# Side-chain fit at the helix–loop–helix surface of a beta-lactamase hydrolase-like protein

A surface that mixes hydrocarbon, charge and exposed backbone poses a chemical problem: a binder has to cover the nonpolar parts without stranding polar groups away from water. The target here is a beta-lactamase hydrolase-like protein from Gammaproteobacteria, and the starting design is a 76-residue helical minibinder. All structures and binding outcomes are computed rather than measured, and they may be mistaken.

Target sequence: MNITELSSQYFVSPQIEVSDLVSLKAQGFDVIVNNRPDGEAEDQPSSADIQAAAEQAGLRYVYNPVDLKTLSQKEVLAQDELIKADEKVFAFCRTGTRSSVLWVLANQKDEMSFVSLVAEVMKKGFDLGRCLPAMERLKKA

Starting binder sequence: NKFIELLEQLAEKIEELAEEGYPNLAEYAYKLYALAAKEYRRFEAKGEDVREILEALLQFIEAMEEFLKRKRKKEQ

Predicted complex (target, then binder):
Amino acid sequence: MNITELSSQYFVSPQIEVSDLVSLKAQGFDVIVNNRPDGEAEDQPSSADIQAAAEQAGLRYVYNPVDLKTLSQKEVLAQDELIKADEKVFAFCRTGTRSSVLWVLANQKDEMSFVSLVAEVMKKGFDLGRCLPAMERLKKA
Amino acid sequence: NKFIELLEQLAEKIEELAEEGYPNLAEYAYKLYALAAKEYRRFEAKGEDVREILEALLQFIEAMEEFLKRKRKKEQ
Repeated sequence: MNITELSSQYFVSPQIEVSDLVSLKAQGFDVIVNNRPDGEAEDQPSSADIQAAAEQAGLRYVYNPVDLKTLSQKEVLAQDELIKADEKVFAFCRTGTRSSVLWVLANQKDEMSFVSLVAEVMKKGFDLGRCLPAMERLKKA
Repeated sequence: NKFIELLEQLAEKIEELAEEGYPNLAEYAYKLYALAAKEYRRFEAKGEDVREILEALLQFIEAMEEFLKRKRKKEQ
């Protein structure tokens, strides 16, 4: 399991499996947020199956699917609510990239902070290049 | 003088990003080049502190260098 820390309270990952939820609970996570729309791949665990495993392990579960073509403030505000709840958040999608996009958009305060947050995510190895047009639609001035 | 130095480094990074297969990042870096020049001139004209702009540029340049280092390692 390849977990990347973006902050002390927010971690991103590629797609997880149902069997990973017990380990995530043991690592001290409070909430699992799934940013990957159901049905992107044939071998993708469904949100319902991940949710059942998360709740059985004692984790709170949130489904907040992101499609970059339709990305809006709705998904950003939903993720922001989790970030501000003083909980240890585990967010995943296919590669962790969309979960990182939401973290940037939720934490931005102005254009300079947006640049700095993009830099932090890129420094971790996430290529935000293809996401930047969608992200720029949602930048704060 | 520090500002010009950072713009030169950013221009080099734009070329590296494009050459190594990251044209969307190169395009973003070019937009940052243009934005930085505009904001620096605006802040300087008003007598405002430009350190925040310089720090953001340096931070972005360093992040792109680390990004490229990680990608080059995975290709070895």

The site comprises a target helix running from Glu111 to Lys124, a loop from Gly125 to Leu128, and a helical stretch from Gly129 to Glu136. The binder meets it with helices 2 and 3 and the loop leading into helix 2. Each trial is compared with the parent, meaning the best design up to that point.

## The target loop around Asp127

Trial 1 makes Y22V in the binder loop before helix 2, and the variant is much less likely to bind, by the model. In the parent, Tyr22 lies against the target's Asp127. The valine variant has no reliable placement on the target, so its contacts are unknown. A short, branched side chain probably cannot cover the loop as the broad ring does.

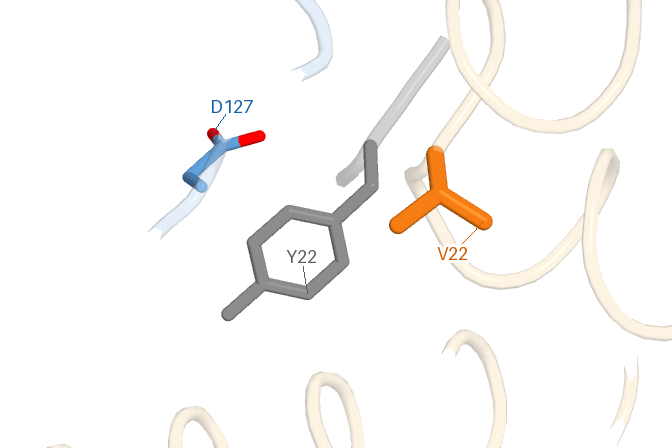
The Y22V edit beside target Asp127, with the old side chain in gray, the new one in orange and target residues in blue. Only one of the repeated predictions is pictured each time, with dashes for its possible hydrogen bonds; the text counts only contacts that most of the models share.

In trial 2, F67S on binder helix 3 leaves the expected binding about the same, and the parent stays. Phe67 spans the target's Met122, Gly125, Phe126 and Asp127, whereas serine only grazes Met122. Other contacts rearrange. Binder Leu35 and Phe60 reach target Met112 and Val118, and binder Glu62 forms a salt bridge with target Lys123. Binder Gln59 and Arg70 lose their hydrogen bonds, and Asn24 leaves target Arg130. The gains may offset the losses.

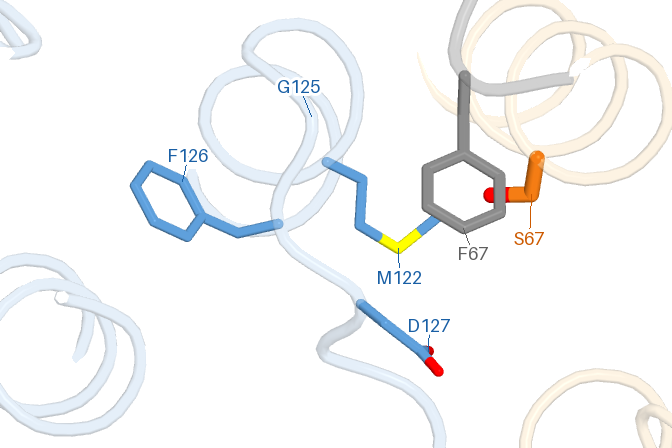
The F67S edit with target Met122, Gly125, Phe126 and Asp127.

## The facing helices

Trial 3 introduces A63G on helix 3, giving a design that is expected to be a stronger binder. Ala63 rests on the target's Ala119 and Lys123, while glycine only brushes those residues and Met122. Farther along the helix, binder Ala56 now meets target Met112. Glycine usually costs helix stability, but removing the methyl group may let the two helices settle closer together. A63G is carried forward in the new parent.

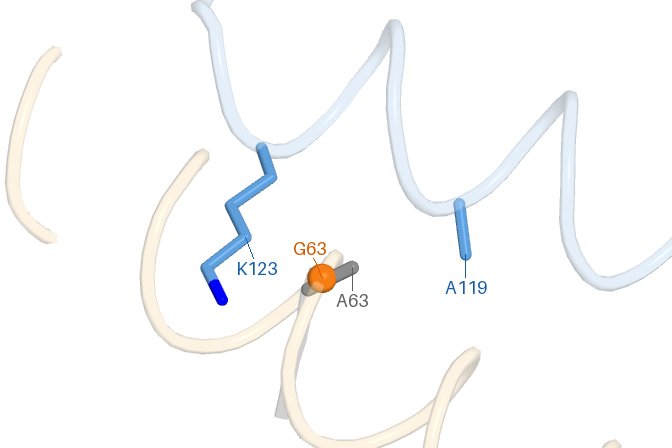
The A63G edit with target Ala119 and Lys123.

With L25H on helix 2, trial 4 yields what is expected to be a much weaker binder. The parent's Leu25 sits against target Met122 and Gly129, and the model cannot settle on a bound arrangement for the variant. Histidine's polar, rigid ring is probably a poor substitute for leucine between a methionine side chain and exposed backbone.

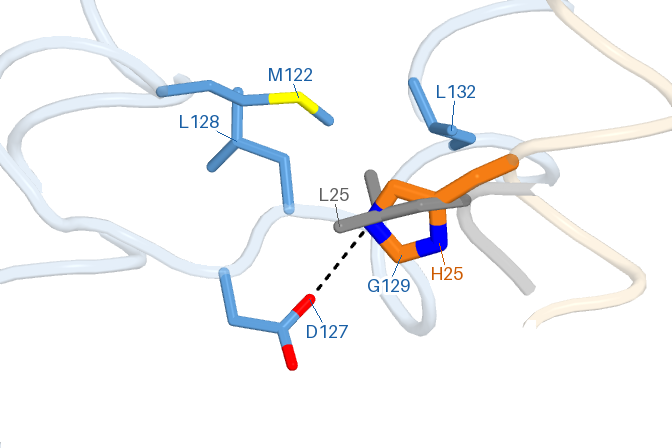
The L25H edit with target Met122, Asp127, Leu128, Gly129 and Leu132.

Trial 5 tests Q59S on helix 3, and the design is about as likely to bind as the parent, by the model. Gln59 hydrogen-bonds to the target's Ser116. The shorter serine gives up that bond and makes only glancing contact with Ser116 and Ala119. The bond seems to add little, perhaps because water can satisfy the same groups. The edit is not kept.

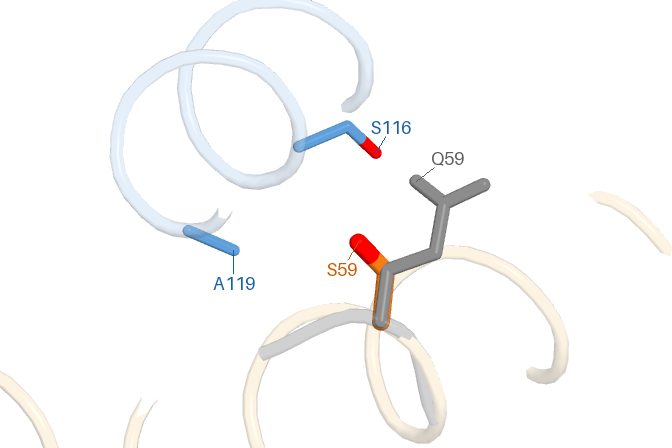
The Q59S edit with target Ser116 and Ala119.

The L32M edit on helix 2, in trial 6, makes the design much less likely to bind, by the model. Both leucine and methionine lie against the target's Val115, so the contacts do not explain the drop. One possibility is that the longer methionine fits awkwardly in the space available, even though it is also nonpolar.

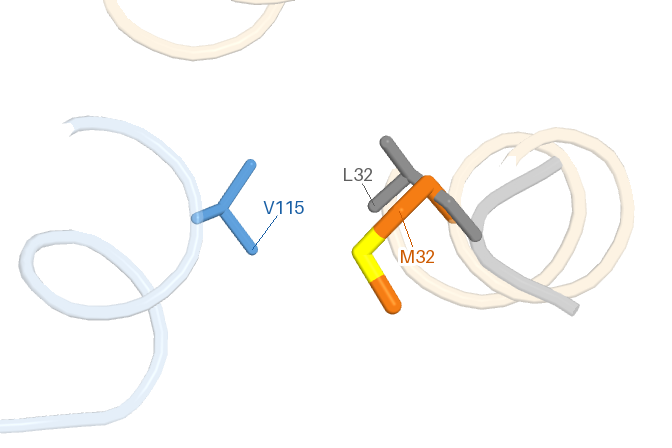
The L32M edit with target Val115.

## Binder helix 3 and the region around target Lys123

Trial 7 places F67E on helix 3, and a much weaker binder is expected. The phenylalanine covers target Met122 and the adjoining loop, but the glutamate variant finds no dependable position. Because serine was tolerated here in the starting design, loss of the ring may not be the whole cause. A carboxylate would sit near target Asp127 and nonpolar Met122, plausibly adding charge repulsion to the cost of shedding water.

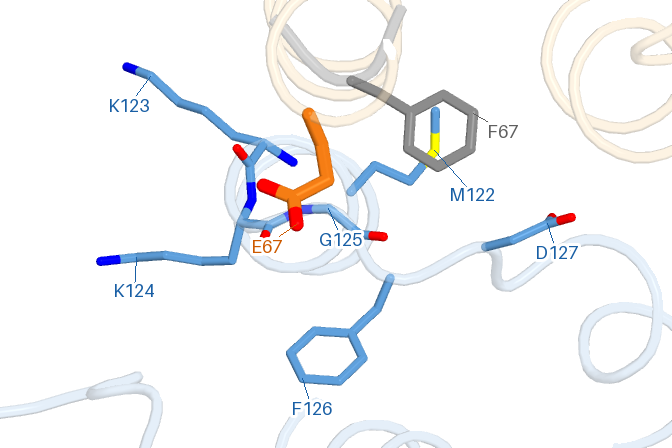
The F67E variant laid onto the earlier design's pose, with target Met122, Lys123, Lys124, Gly125, Phe126 and Asp127.

In trial 8, E66Q on helix 3 makes no real difference to the expected binding strength, so the parent is retained. Glu66 lies along the target's Lys123 without forming a salt bridge, and glutamine does the same. The contact appears to depend on the side chain's shape more than on its negative charge.

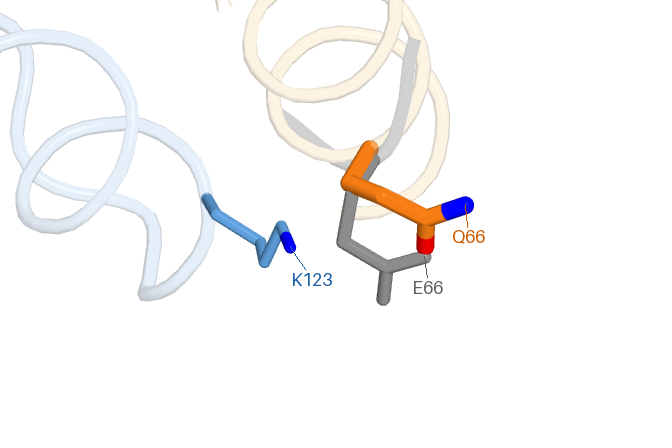
The E66Q edit with target Lys123.

Trial 9 tries R70Q, a turn farther along helix 3, and the model finds binding about equally likely. Arg70 donates a hydrogen bond to the backbone of target Lys123 and leans on Lys124. Glutamine keeps the bond but loses the Lys124 contact, while binder Leu35 picks up target Met112. A neutral donor seems sufficient here, though it offers no advantage and is not adopted.

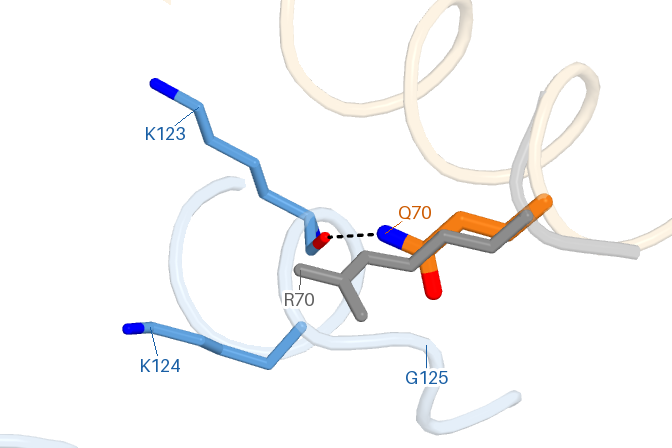
The R70Q edit with target Lys123, Lys124 and Gly125.

F67V on helix 3, the edit in trial 10, is expected to give a much weaker binder. Valine still touches target Met122 and Asp127 but no longer reaches Gly125 or Phe126. Binder Gln59 moves its hydrogen bond from target Ser116 to Lys123, which also forms a salt bridge with binder Glu62. Binder Ala56 and Met64 lose target Met112 and Met122, respectively. This suggests a shift of helix 3 in which new polar contacts fail to repay lost nonpolar ones.

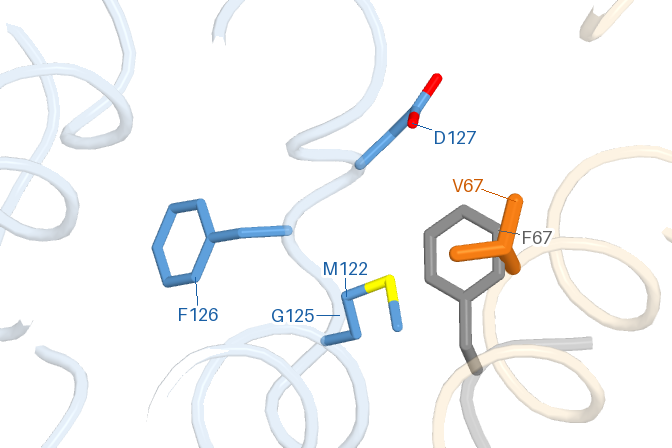
The F67V edit with target Met122, Gly125, Phe126 and Asp127.

Trial 11 makes G63M on helix 3, and the design becomes much less likely to bind, by the model. Gly63 sits just within reach of target Ala119, Met122 and Lys123. With methionine there, no trustworthy complex emerges. Glycine ranks above alanine and methionine falls far below glycine, which points to a close approach between helices with little room for a side chain.

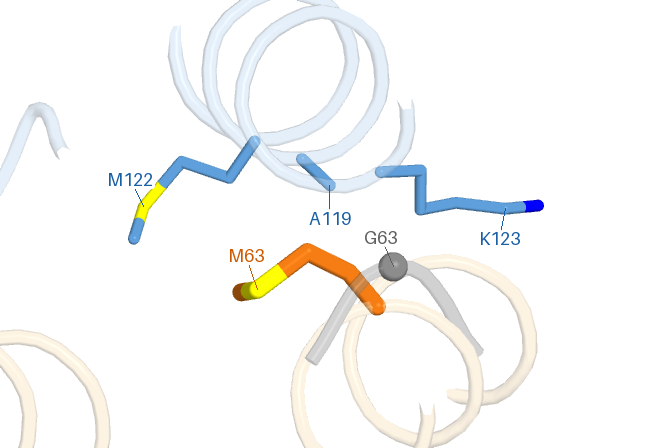
The G63M edit with target Ala119, Met122 and Lys123.

## Binder helix 2 against target Met122 and Val115

In trial 12, L25K on helix 2 is expected to produce a much weaker binder. Leucine's contacts with target Met122 and Gly129 give way to an uncertain binding arrangement. Lysine might in principle pair with the target's nearby Asp127, but any such benefit is probably outweighed by the cost of putting a charge in a largely nonpolar spot.

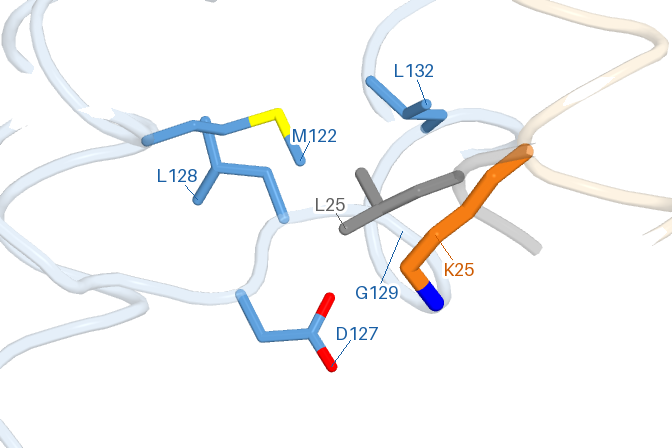
The L25K edit with target Met122, Asp127, Leu128, Gly129 and Leu132.

Trial 13 applies L32V on helix 2, and the design is more likely to bind, by the model. Valine preserves the contact with target Val115, and binder Leu35 gains one with target Met112. Together with the methionine result, this suggests that a shorter nonpolar side chain lets helix 2 seat better. The Leu35 contact is not a sufficient explanation, since it also appeared in trials with unchanged outcomes. The parent now carries A63G/L32V.

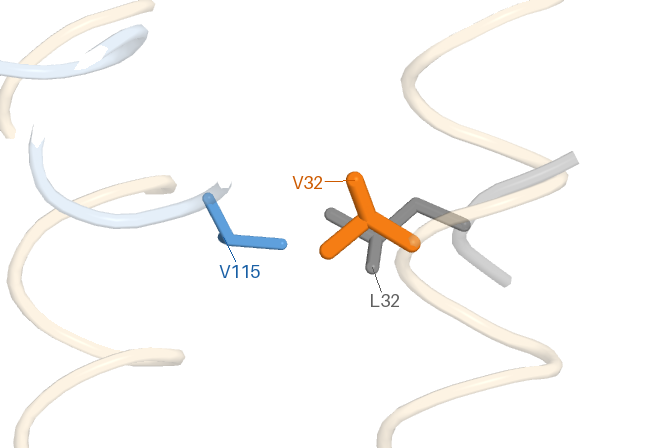
The L32V edit with target Val115.

## The end of the target helix and its adjoining loop

With R70K on helix 3 in trial 14, the design is expected to be neither a stronger nor a weaker binder, and the parent stays. Lysine keeps the contact with target Lys124 but drops the hydrogen bond to the Lys123 backbone. Glutamine made the opposite trade in trial 9, so neither interaction seems essential on its own.

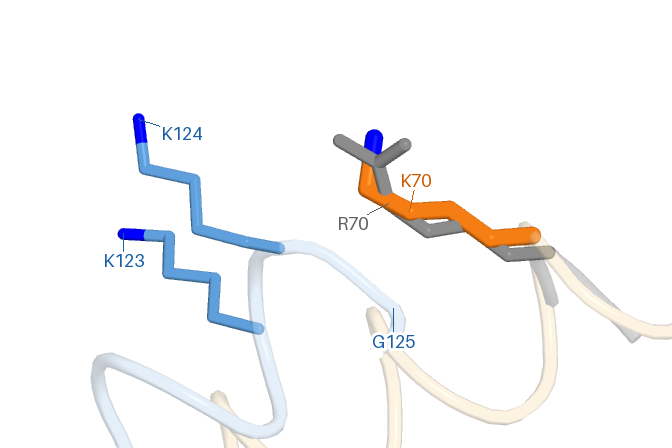
The R70K edit with target Lys123, Lys124 and Gly125.

Trial 15 repeats F67V on a parent that now includes Val32, and the variant is about as likely to bind as that parent, by the model. Valine again touches only Met122 and Asp127 on the target, and binder Glu62 again pairs with target Lys123. Binder Leu25 leaves target Gly129, Gln59 loses its bond to Ser116, and Met64 leaves Met122.

Unlike in trial 10, binder Phe60 moves onto Met122, and binder Ala56 is not dislodged from target Met112. These differences may explain why the same edit is now tolerated, although variability in the prediction could contribute. Phe67 is retained.

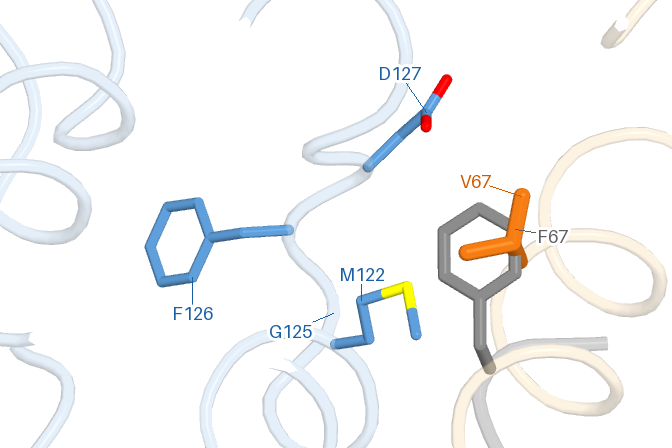
The F67V edit with target Met122, Gly125, Phe126 and Asp127.

## Along the face of binder helix 2

In trial 16, L25Y on helix 2 gives a design that is expected to be a weaker binder. Where leucine touches target Met122 and Gly129, tyrosine lies against Met122, Asp127, Leu128 and Leu132 and hydrogen-bonds to the backbone of Phe126 and Leu128. Binder Asn24 adds a hydrogen bond to the target's Gly129 backbone, and binder Tyr28 and Phe60 reach target Val118 and Met122. These extra contacts do not explain the decline. Accommodating a large ring and burying its hydroxyl may cost more than they return.

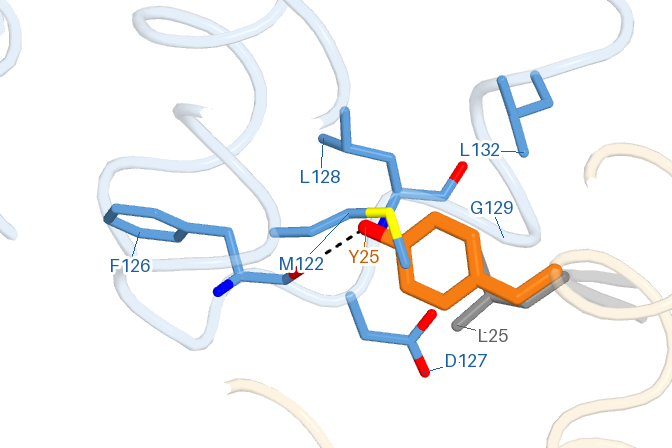
The L25Y edit with target Met122, Phe126, Asp127, Leu128, Gly129 and Leu132.

Trial 17 returns to L25H with the current parent, and the variant is much less likely to bind, by the model. This time a complex can be examined. Histidine hydrogen-bonds to target Asp127 and touches Gly129, but it abandons Met122. Binder Tyr22 loses Asp127, Arg70 loses Lys124, and Lys71 loses its hydrogen bond to the Gly125 backbone. The new polar bond seems to come at the expense of both nonpolar contact and the wider hold on the target loop.

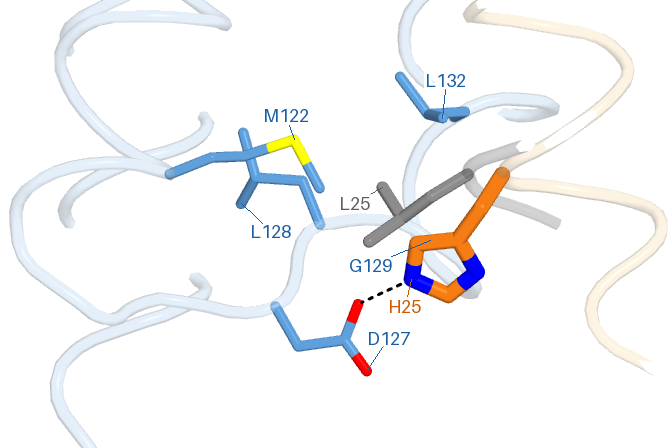
The L25H edit with target Met122, Asp127, Leu128, Gly129 and Leu132.

Trial 18 makes K38R on helix 2, with essentially no change in expected binding strength. Lys38 has no persistent contact with the target, while arginine forms a salt bridge with target Glu111. An ion pair at the rim of an interface competes with water and often adds little, which may be the case here. The edit is not carried forward.

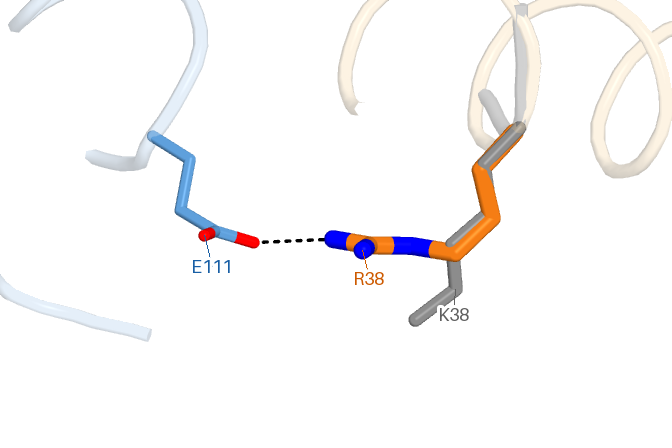
The K38R edit with target Glu111.

## What the target wants from a binder

The best design overall is A63G/L32V. It is expected to be a much stronger binder than the starting design, and its interface is modelled with confidence.

Final binder sequence: NKFIELLEQLAEKIEELAEEGYPNLAEYAYKVYALAAKEYRRFEAKGEDVREILEALLQFIEGMEEFLKRKRKKEQ

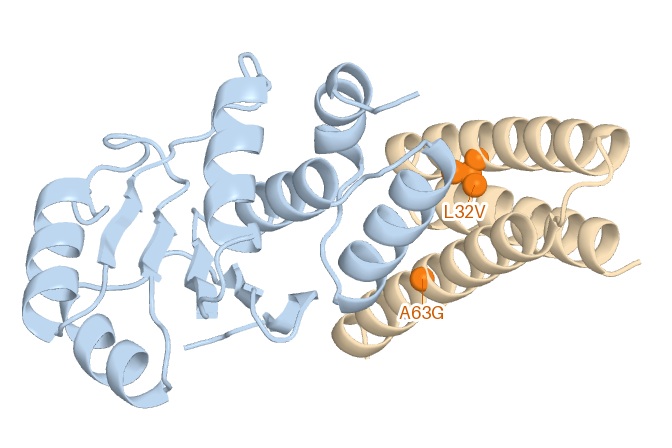
The whole final complex, with the target in pale blue, the binder in pale orange and the positions changed by A63G/L32V as orange spheres.

The predictions favor small residues where the binder faces the target helix. Glycine suits position 63, opposite target Ala119, and valine suits position 32, against target Val115. Methionine is strongly disfavored at both. Position 25 does best with leucine against target Met122 and Gly129, and histidine, lysine and tyrosine all lower predicted binding, even when they add hydrogen bonds.

At the target loop, the predictions favor keeping Tyr22 beside Asp127, on the evidence of a single valine substitution. Phenylalanine is the safest choice at position 67, where smaller neutral residues are tolerated in some backgrounds and glutamate is best avoided. Binder Tyr28, Leu35, Phe60 and Met64 supply further nonpolar contact, Lys31 pairs with target Glu136, and Lys71 bonds to the target's Gly125 backbone, but none of these is tested by an edit.

Binder positions 38, 59, 66 and 70 accept the polar substitutions tried, with little predicted effect from gaining or losing a salt bridge or hydrogen bond. Overall, the predictions favor a close, uncrowded nonpolar fit along the target's Val115, Ala119 and Met122, with added bulk and charge kept out of that strip.